# Designing a nanobody against wheat chymotrypsin inhibitor WCI

A leucine on a loop of WCI, a chymotrypsin inhibitor from Triticum aestivum, was the landmark of this site. Side chains from the starting nanobody's CDR1, CDR3 and framework all gathered around it.

The target sequence: TSIYTCYEGVGLPVDPLQGCHYYVTSQTCGFVPLLPIEVMKDRCCRELAAISSNCRCEGLRVFIDRAFPPSQSQGGGPPQPPLAPRCPTEVKRDFARTLALPGQCNLPTIHGGPYCVFP

The starting nanobody: QVQLQESGGGLVQPGGSLRLSCAASGFPSRNVVESWVRQAPGEGREWVSSIIVATGSTYYADSVKGRFTIARDNVKNTLYLLMDSLKSDDTAVYYCARQSLERPDDTSWGQGTQVTVSS

Backbone model:
């Protein structure tokens, strides 16, 4: 029931966790960030905290699948060369899965503790 | 893409002031961070200051807090760095940069403007 309401525009903001995209990419890919790490992390964690605990894991799933789609699930879009340093999408997805944990945002979820179960 | 052009650099005595400008061409951008980064001779790049365009939030390196002010004129699409109480350690080439918060690998850099602080 609670997860039933975790849709964009209802229990989630539209295009959730944009601040987390910047943070995750800065920590896993080799671009030069233009914000201090504390600022980047704080922006991400505040956005995650603004999502109710019942919807945090679903919000992360929506964000991860939109920002870092798995390669094999992509359609026949044009081939894209790596833009800069090699940064496999799975590395970014793995890092993003940790965002609710202690050491990152440390936020309670629908599972009662600061973690999510991702398929 | 956006083209960035710095201006306002020059030779100044210790304790002096300068205002750097960074004019941006192209479409207005909202979901970006705009920054000043400097590079002294023989040194790596040092982040100086950033502003998040959508919110107006500003951030400064500890080495420049209280002496430098970052500002933006949204009508002219121009970024400024107001530098007061300049020290010899501030001698560097100053670059402006704009980085997408949605696509952080989409970063634009200016060509730089020289600031020299010497007696």
């Amino acid at each position: 029931t609670s997860i039933y309401t975790c849709y964009e525009g209802v229990g989630l903001p539209v295009d959730p966790l944009q601040g987390c995209h910047y943070y995750v990419t800065s920590q896993t890919c080799g671009f030069v960030p233009l914000l201090p790490i504390e600022v980047m992390k704080d922006r991400c964690c505040r956005e995650l905290a603004a999502i109710s605990s019942n919807c945090r894991c679903e919000g992360l799933r929506v964000f991860i699948d939109r920002a870092f789609p798995p390669s094999q699930s992509q359609g026949g879009g044009p081939p894209q060369p790596p833009l800069a340093p090699r940064c496999p999408t799975e590395v970014k997805r793995d890092f993003a899965r940790t965002l609710a944990l202690p050491g990152q945002c440390n936020l309670p979820t629908i599972h009662g503790g600061p973690y999510c179960v991702f398929p | 893409q956006v083209q960035l052009q710095e201006s306002g650099g020059g030779l100044v005595q210790p304790g002096g002031s300068l205002r750097l400008s960074c004019a941006a061409s192209g479409f207005p951008s909202r979901n970006v961070v705009e920054s000043w980064v400097r590079q002294a001779p023989g040194e790596g790049r040092e982040w100086v200051s950033s502003i998040i365009v959508a919110t107006g939030s500003t951030y400064y390196a500890d080495s420049v807090k209280g002496r430098f002010t970052i500002a933006r004129d949204n009508v002219k699409n121009t970024l400024y760095l107001l530098m007061d109480s300049l020290k010899s350690d501030d001698t560097a080439v100053y670059y402006c940069a704009r980085q997408s918060l949605e696509r952080p690998d989409d970063t634009s850099w200016g060509q730089g403007t020289q600031v020299t602080v010497s007696s």

That leucine was target L34, with numbering sequential along each chain and not following an antibody scheme. Nearby, the binder's CDR3 lay against target Y22, T25 and F31, while CDR2 met target L35 and the helix carrying V39 and R43. Nothing here was measured: structures and binding effects alike were computed predictions. Each step made swaps in the working design, meaning the best binder so far.

Step 1. Q99Y+P104L changed CDR3. Q99 had touched target Y22, F31 and L34, hydrogen bonding to Y22 and the backbone of V32 and L34, while P104 had rested on Y22, T25 and F31. Compared with the starting design, the pair produced far looser predicted binding. No reliable pose emerged. A bulky tyrosine probably could not reproduce glutamine's hydrogen bonds, and losing proline may have loosened the loop.

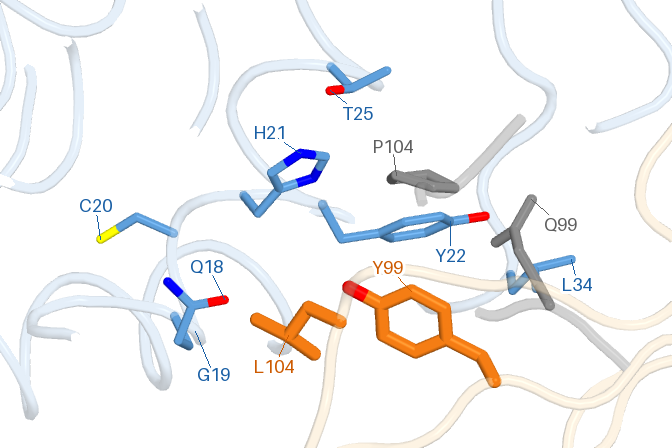
Q99Y+P104L is shown with old side chains in gray, new ones in orange, and target residues, including Y22, T25 and L34, in blue. Dashes in these pictures mark polar contacts in a single prediction; the description keeps to bonds found in a majority of the models.

Step 2. I52F+E102R replaced an isoleucine lying against target R43 and a glutamate whose backbone hydrogen bonded to target H21. The change was predicted to help binding, and it entered the working design. F52 reached target Y22 and L35 as well as R43, and R102 leaned on H21. Binder W47 and S50 traded hydrogen bonds to the target's L34 backbone for packing against L35. The larger ring plausibly filled the space between the helices better, though either swap could have contributed.

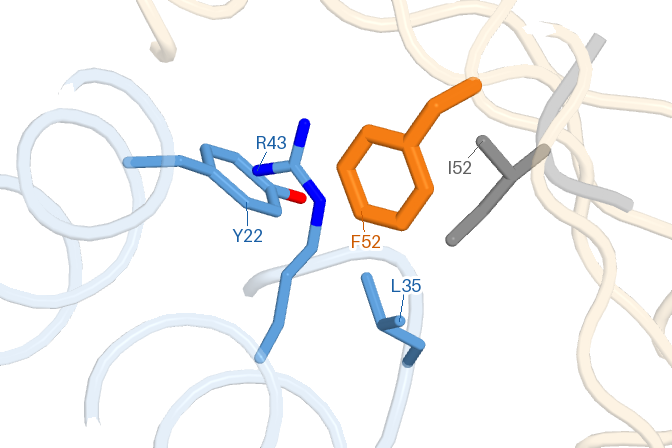
I52F is shown with target Y22, L35 and R43.

Step 3. V33Y+Y59D+L101W involved all three CDRs. V33 had contacted target Y22 and L34, Y59 had met V39 and R43, and L101 had touched Y22. Given these swaps, the variant was expected to fall short of the working design. D59 formed salt bridges with target R43 and R46, and both new rings touched Y22, but binder F52 lost its hold on target Y22 and L35. Crowding around Y22 may have outweighed the new charge pairing.

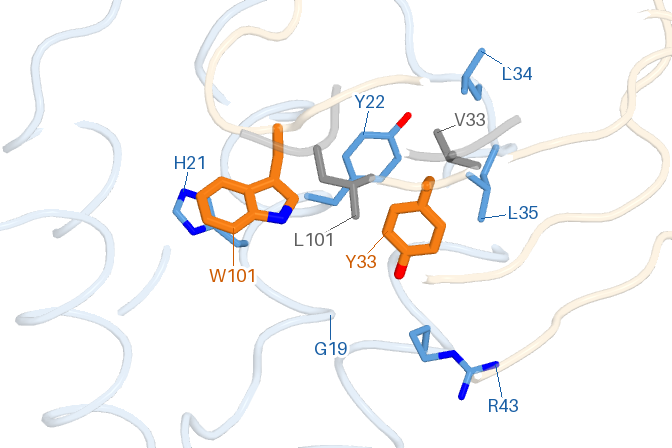
V33Y+L101W appears among target H21, Y22, L34 and L35.

Step 4. F52I+R102K removed the ring spanning target Y22, L35 and R43, along with the arginine beside target H21. Following these swaps, the binder was predicted to hold the target less tightly. I52 no longer reached Y22, although K102 gained a salt bridge with target D15. Since position 102 stayed positive, that charge alone apparently could not stand in for phenylalanine and arginine together.

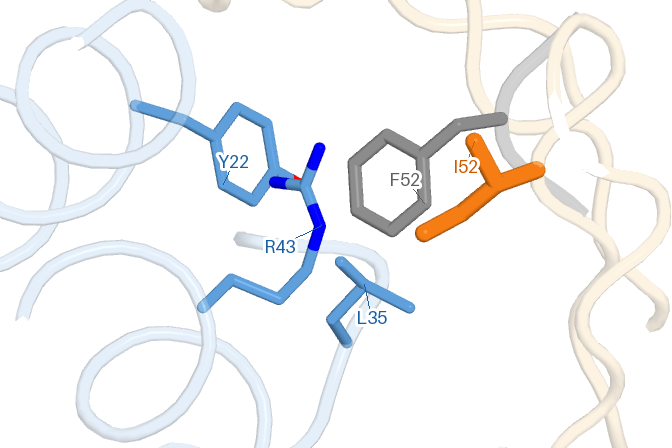
F52I is drawn beside target Y22, L35 and R43.

Step 5. S35G+S50D+A97L altered the residues around the target's leucine loop. S35 and A97 had touched target L34, with S35 also bonding to its backbone, and S50 had met L35. In comparison to the working design, this binder showed a large loss of predicted affinity. It could not be placed with confidence. A charge beside one leucine and extra bulk against the other probably suited this snug, greasy region poorly.

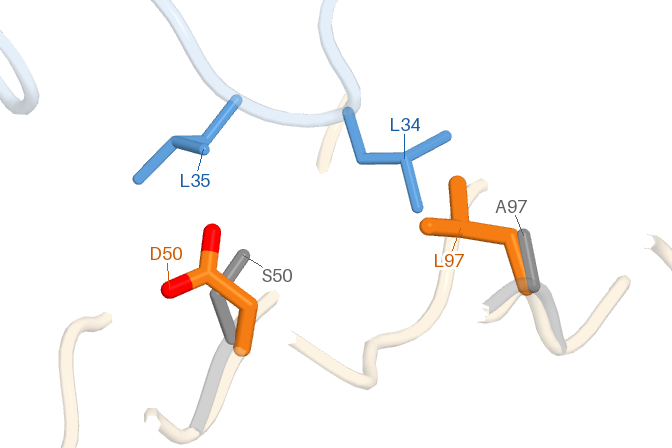
S50D+A97L is shown with target L34 and L35, with the variant laid onto the earlier design's pose.

Step 6. F52W+P104N enlarged the ring touching target Y22, L35 and R43 and replaced the proline resting on target F31. For this binder, the pair greatly hindered modelled binding. There was no trustworthy complex to inspect. Tryptophan may have been too large, or the more flexible, polar asparagine may have unsettled CDR3.

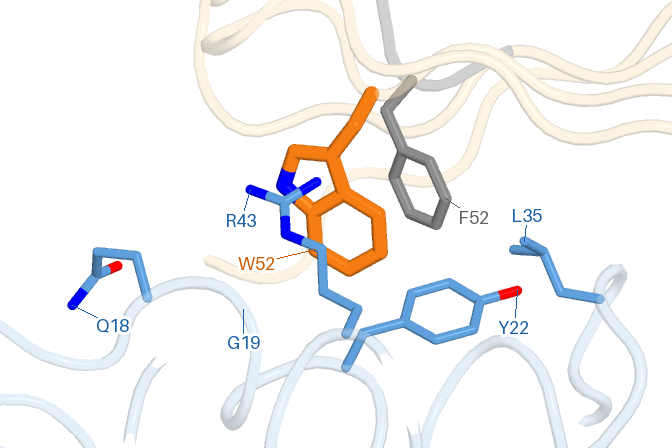
F52W appears with target Q18, G19, Y22, L35 and R43.

Step 7. V33A+D105G trimmed a valine that contacted target Y22 and L34 and an aspartate that only grazed target L83. Against the working design, the swaps produced much weaker computed binding. The variant found no convincing pose. Alanine may have left a hydrophobic gap, while glycine may have made CDR3 too mobile.

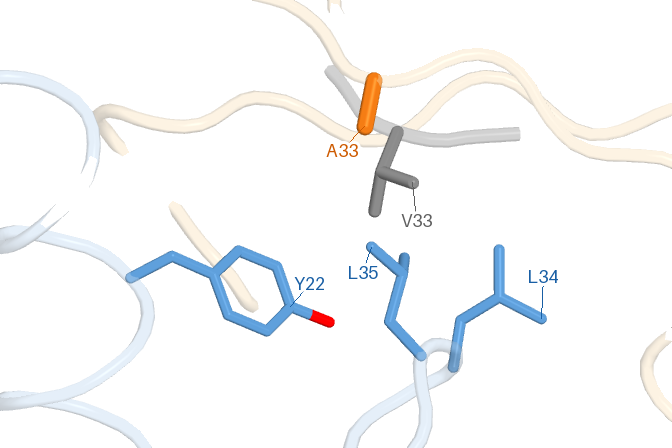
V33A is shown beside target Y22, L34 and L35.

Step 8. R98M+D105R changed two CDR3 residues that had merely brushed target L34 and L83, respectively. The change was predicted to be roughly neutral for binding, and it was not kept. M98 remained marginal, while R105 hydrogen bonded to the backbone of target C29 but sat near the positive R86. The new bond and the repulsion may have offset each other.

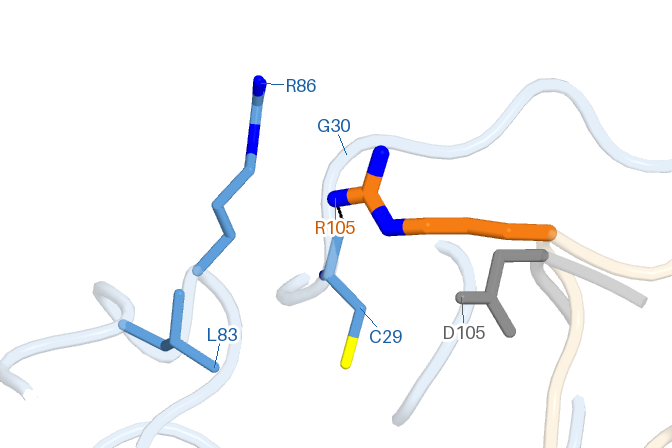
D105R is drawn with target C29, G30, L83 and R86.

Step 9. F52I+D105E exchanged the ring on target Y22, L35 and R43 for isoleucine and lengthened the aspartate near target L83. With these swaps, the variant was expected to bind less well than the working design. I52 kept only R43, and E105 just skimmed target T25 and F31. As in step 4, reduced packing at position 52 was a likely cost.

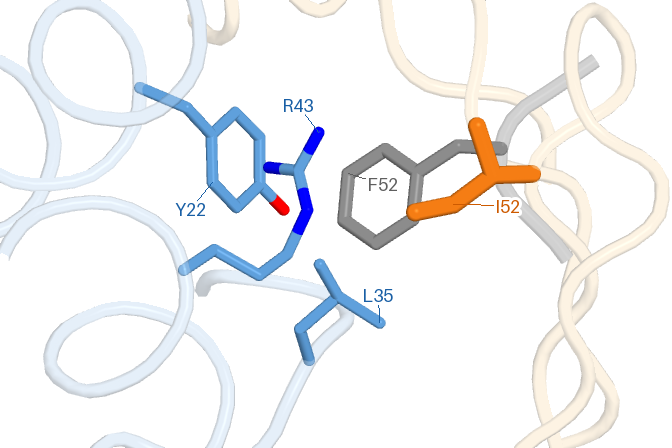
F52I appears against target Y22, L35 and R43.

Step 10. S57D+D106T replaced one residue in CDR2 and one in CDR3, neither in lasting contact with the target. Following these swaps, the binder was predicted to bind more tightly, and both were carried forward. D57 formed a salt bridge with target R43, while T106 stayed out of contact. Adding an acid without giving up an existing contact was the likelier explanation, although the swaps were not separated.

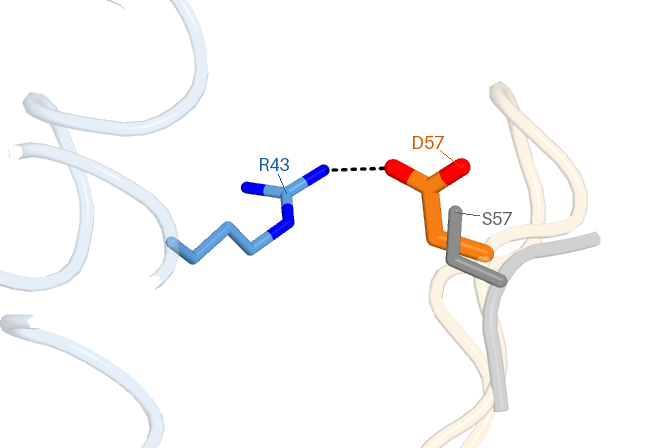
S57D is shown with target R43.

Step 11. S35D+R98T+T107N centred on target L34: S35 had touched it and bonded to its backbone, R98 had grazed it, and T107 had lain against it. Relative to the working design, this binder showed a steep drop in computed affinity. No dependable pose was found. Burying aspartate beside a leucine was probably costly, especially as a charged carboxylate cannot donate a hydrogen bond as serine can, but the other swaps may have shared the blame.

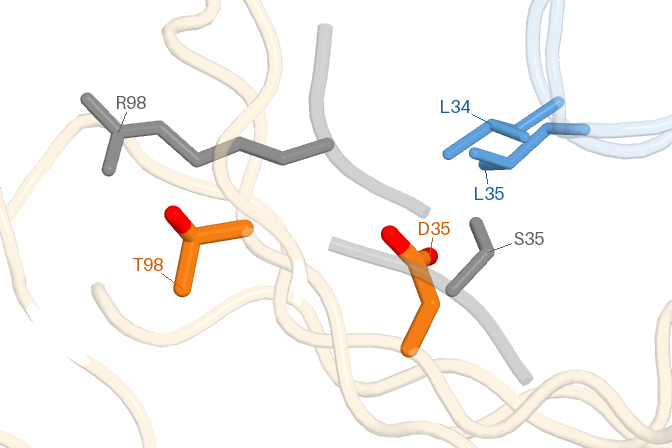
S35D+R98T is drawn beside target L34 and L35.

Step 12. F52Q+R98W+D105I replaced the ring contacting target Y22, L35 and R43, plus residues lightly touching target L34 and F31. For this binder, the combination hindered predicted binding. The pose shifted, leaving Q52 with only glancing contacts and W98 with no steady ones, while I105 settled against target H21, Y22 and F31. That new hydrophobic patch apparently did not make up for what was lost elsewhere.

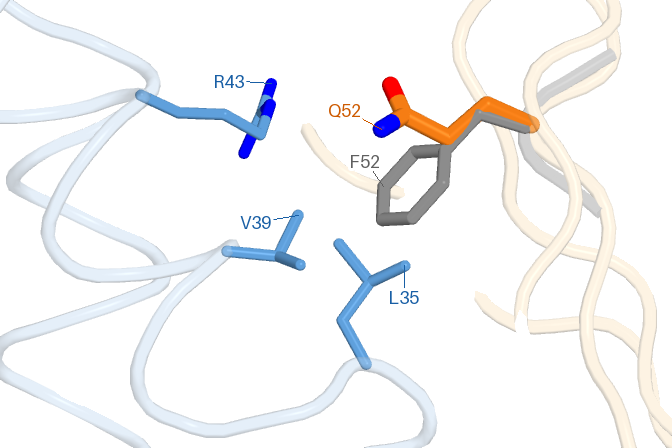
F52Q is shown with target L35, V39 and R43, with the old binder laid onto the new pose.

Step 13. F52E+L101Q put polar side chains in place of two that had rested on target Y22, with F52 also meeting L35 and R43. Compared with the working design, the pair produced looser modelled binding. E52 made a salt bridge with target R43, and both new residues touched L35, but neither kept Y22. The charge pair seemed a poor trade for hydrophobic cover over that tyrosine.

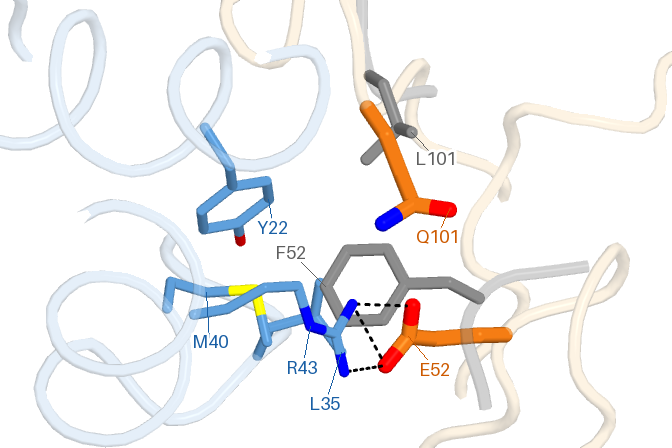
F52E+L101Q appears with target Y22, L35, M40 and R43.

Step 14. F52Y+D57Q added a hydroxyl to the ring on target Y22, L35 and R43 and neutralized the acid paired with R43. The change was predicted to hurt binding badly. The binder moved, Y52 scarcely reached R43, and Q57 had no stable partner. The missing salt bridge, a poorly accommodated hydroxyl, or both could have been responsible.

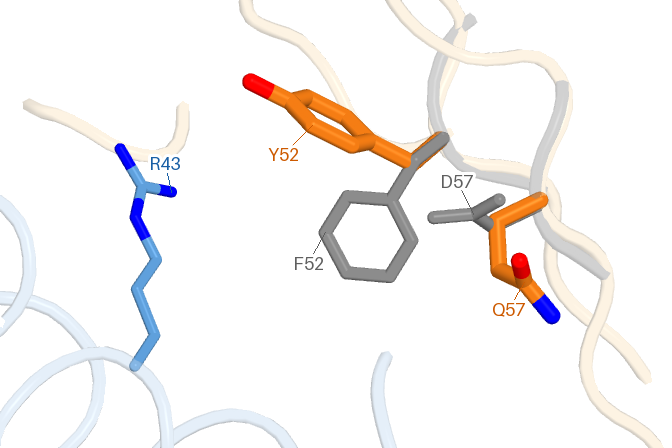
F52Y+D57Q is drawn near target R43, with the old binder laid onto the new pose.

Step 15. A54S+T55D+T58I changed three CDR2 residues, of which only T55 had even brushed the target, at R43. Given these swaps, the variant was expected to surpass the working design in binding, and it took over that role. D55 formed a salt bridge with target R43, S54 grazed that arginine, and I58 made no steady contact. Elsewhere, binder N31 engaged target Q18 and binder V37 met L34, while binder F52 left Y22 and binder S35 lost its bond to the L34 backbone. Another acid near R43 plausibly helped, though it was not tested alone.

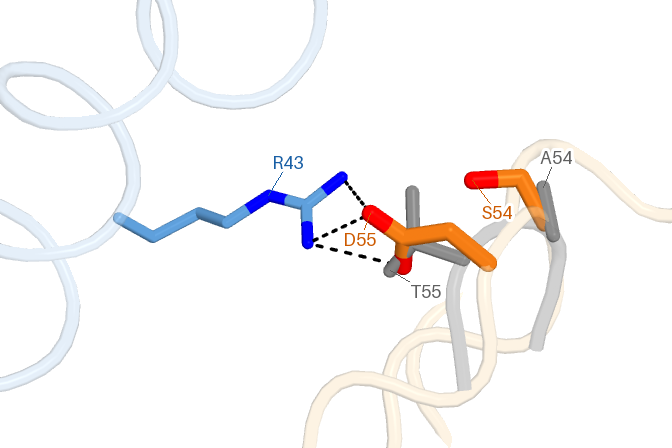
A54S+T55D is shown by target R43, with the old binder laid onto the new pose.

Step 16. F52I+R102S+D105E came next. By then F52 lay on target R43 and D105 on target F31, while R102 paired with target D15, hydrogen bonded to Q18 and touched H21. Beside the working design, this binder showed a large loss of predicted affinity. I52 touched target L35 and R43, and E105 gained a salt bridge with target K92, but S102 kept only H21. Serine was probably too short to replace arginine's polar network, and binder N31 also lost Q18.

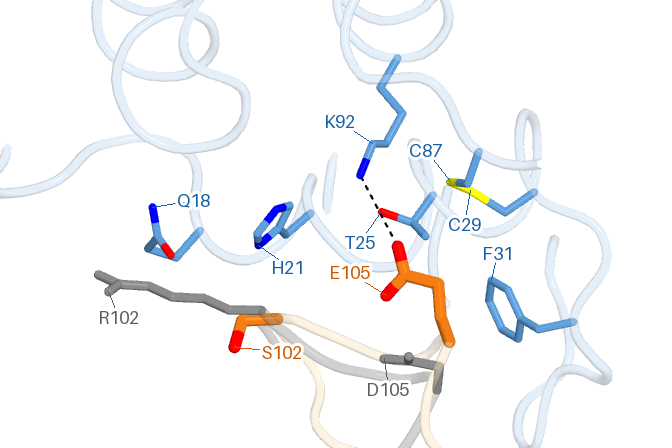
R102S+D105E appears among target Q18, H21, T25, F31 and K92.

Step 17. F52I+R102K repeated the swaps of step 4 in the newer setting, removing the ring on target R43 and the arginine engaging target D15, Q18 and H21. For this binder, the pair hindered computed binding. I52 contacted target L35 and R43, while K102 retained Q18 and H21 but missed D15. Lysine had reached D15 in step 4, so arginine's advantage may have been its ability to hold these partners together.

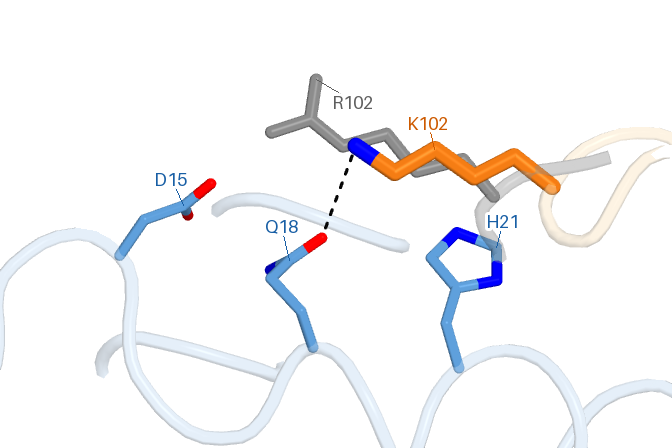
R102K is shown with target D15, Q18 and H21.

Step 18. F52I+R103D+D105E changed the ring on target R43, an arginine without a steady partner, and the aspartate against target F31. Compared with the working design, the swaps produced far looser predicted binding. I52 met target L35 and R43, D103 stayed unengaged, E105 only skimmed F31 and its surroundings, and binder N31 lost target Q18. These contacts did not fully explain so large a drop.

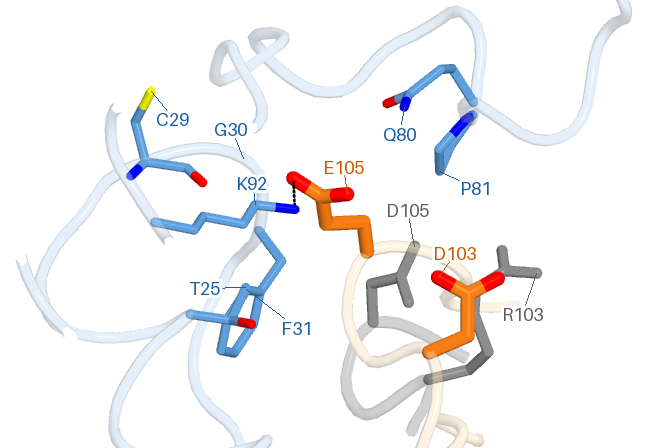
R103D+D105E is drawn with target T25, C29, G30, F31 and K92.

The best design overall was the one from step 15, carrying I52F+A54S+T55D+S57D+T58I+E102R+D106T. It was predicted to bind far better than the starting nanobody, and its interface was modelled with confidence.

Its sequence: QVQLQESGGGLVQPGGSLRLSCAASGFPSRNVVESWVRQAPGEGREWVSSIFVSDGDIYYADSVKGRFTIARDNVKNTLYLLMDSLKSDDTAVYYCARQSLRRPDTTSWGQGTQVTVSS

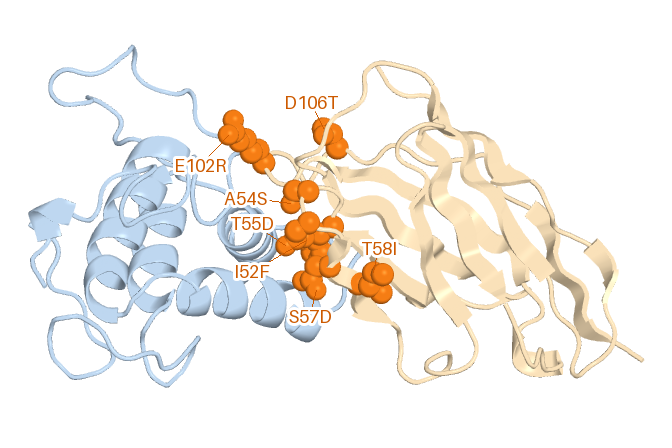
The whole final complex is shown with the target in pale blue, the binder in pale orange, and side chains that differ from the start as orange spheres.

So what did this target want? Around target R43 and R46, the predictions favored aspartates at binder positions 55 and 57, added while F52 and Y59 stayed in place. Every variant that gave up F52 fared worse, whether for an aliphatic, polar or other aromatic side chain, although it was never swapped alone. Toward target D15, Q18 and H21, they favored the long, positive arginine at 102.

Around target L34 and L35, the predictions favored keeping the binder's small S35, S50 and A97 beside the hydrophobic V37, W47 and W109. Over target Y22 and F31, they favored retaining binder V33, Q99, L101 and P104. The things to avoid, all inferred from combined swaps, were acids or extra bulk against the leucine loop, oversized rings around Y22, loss of the CDR3 proline, and salt bridges bought at the expense of existing packing.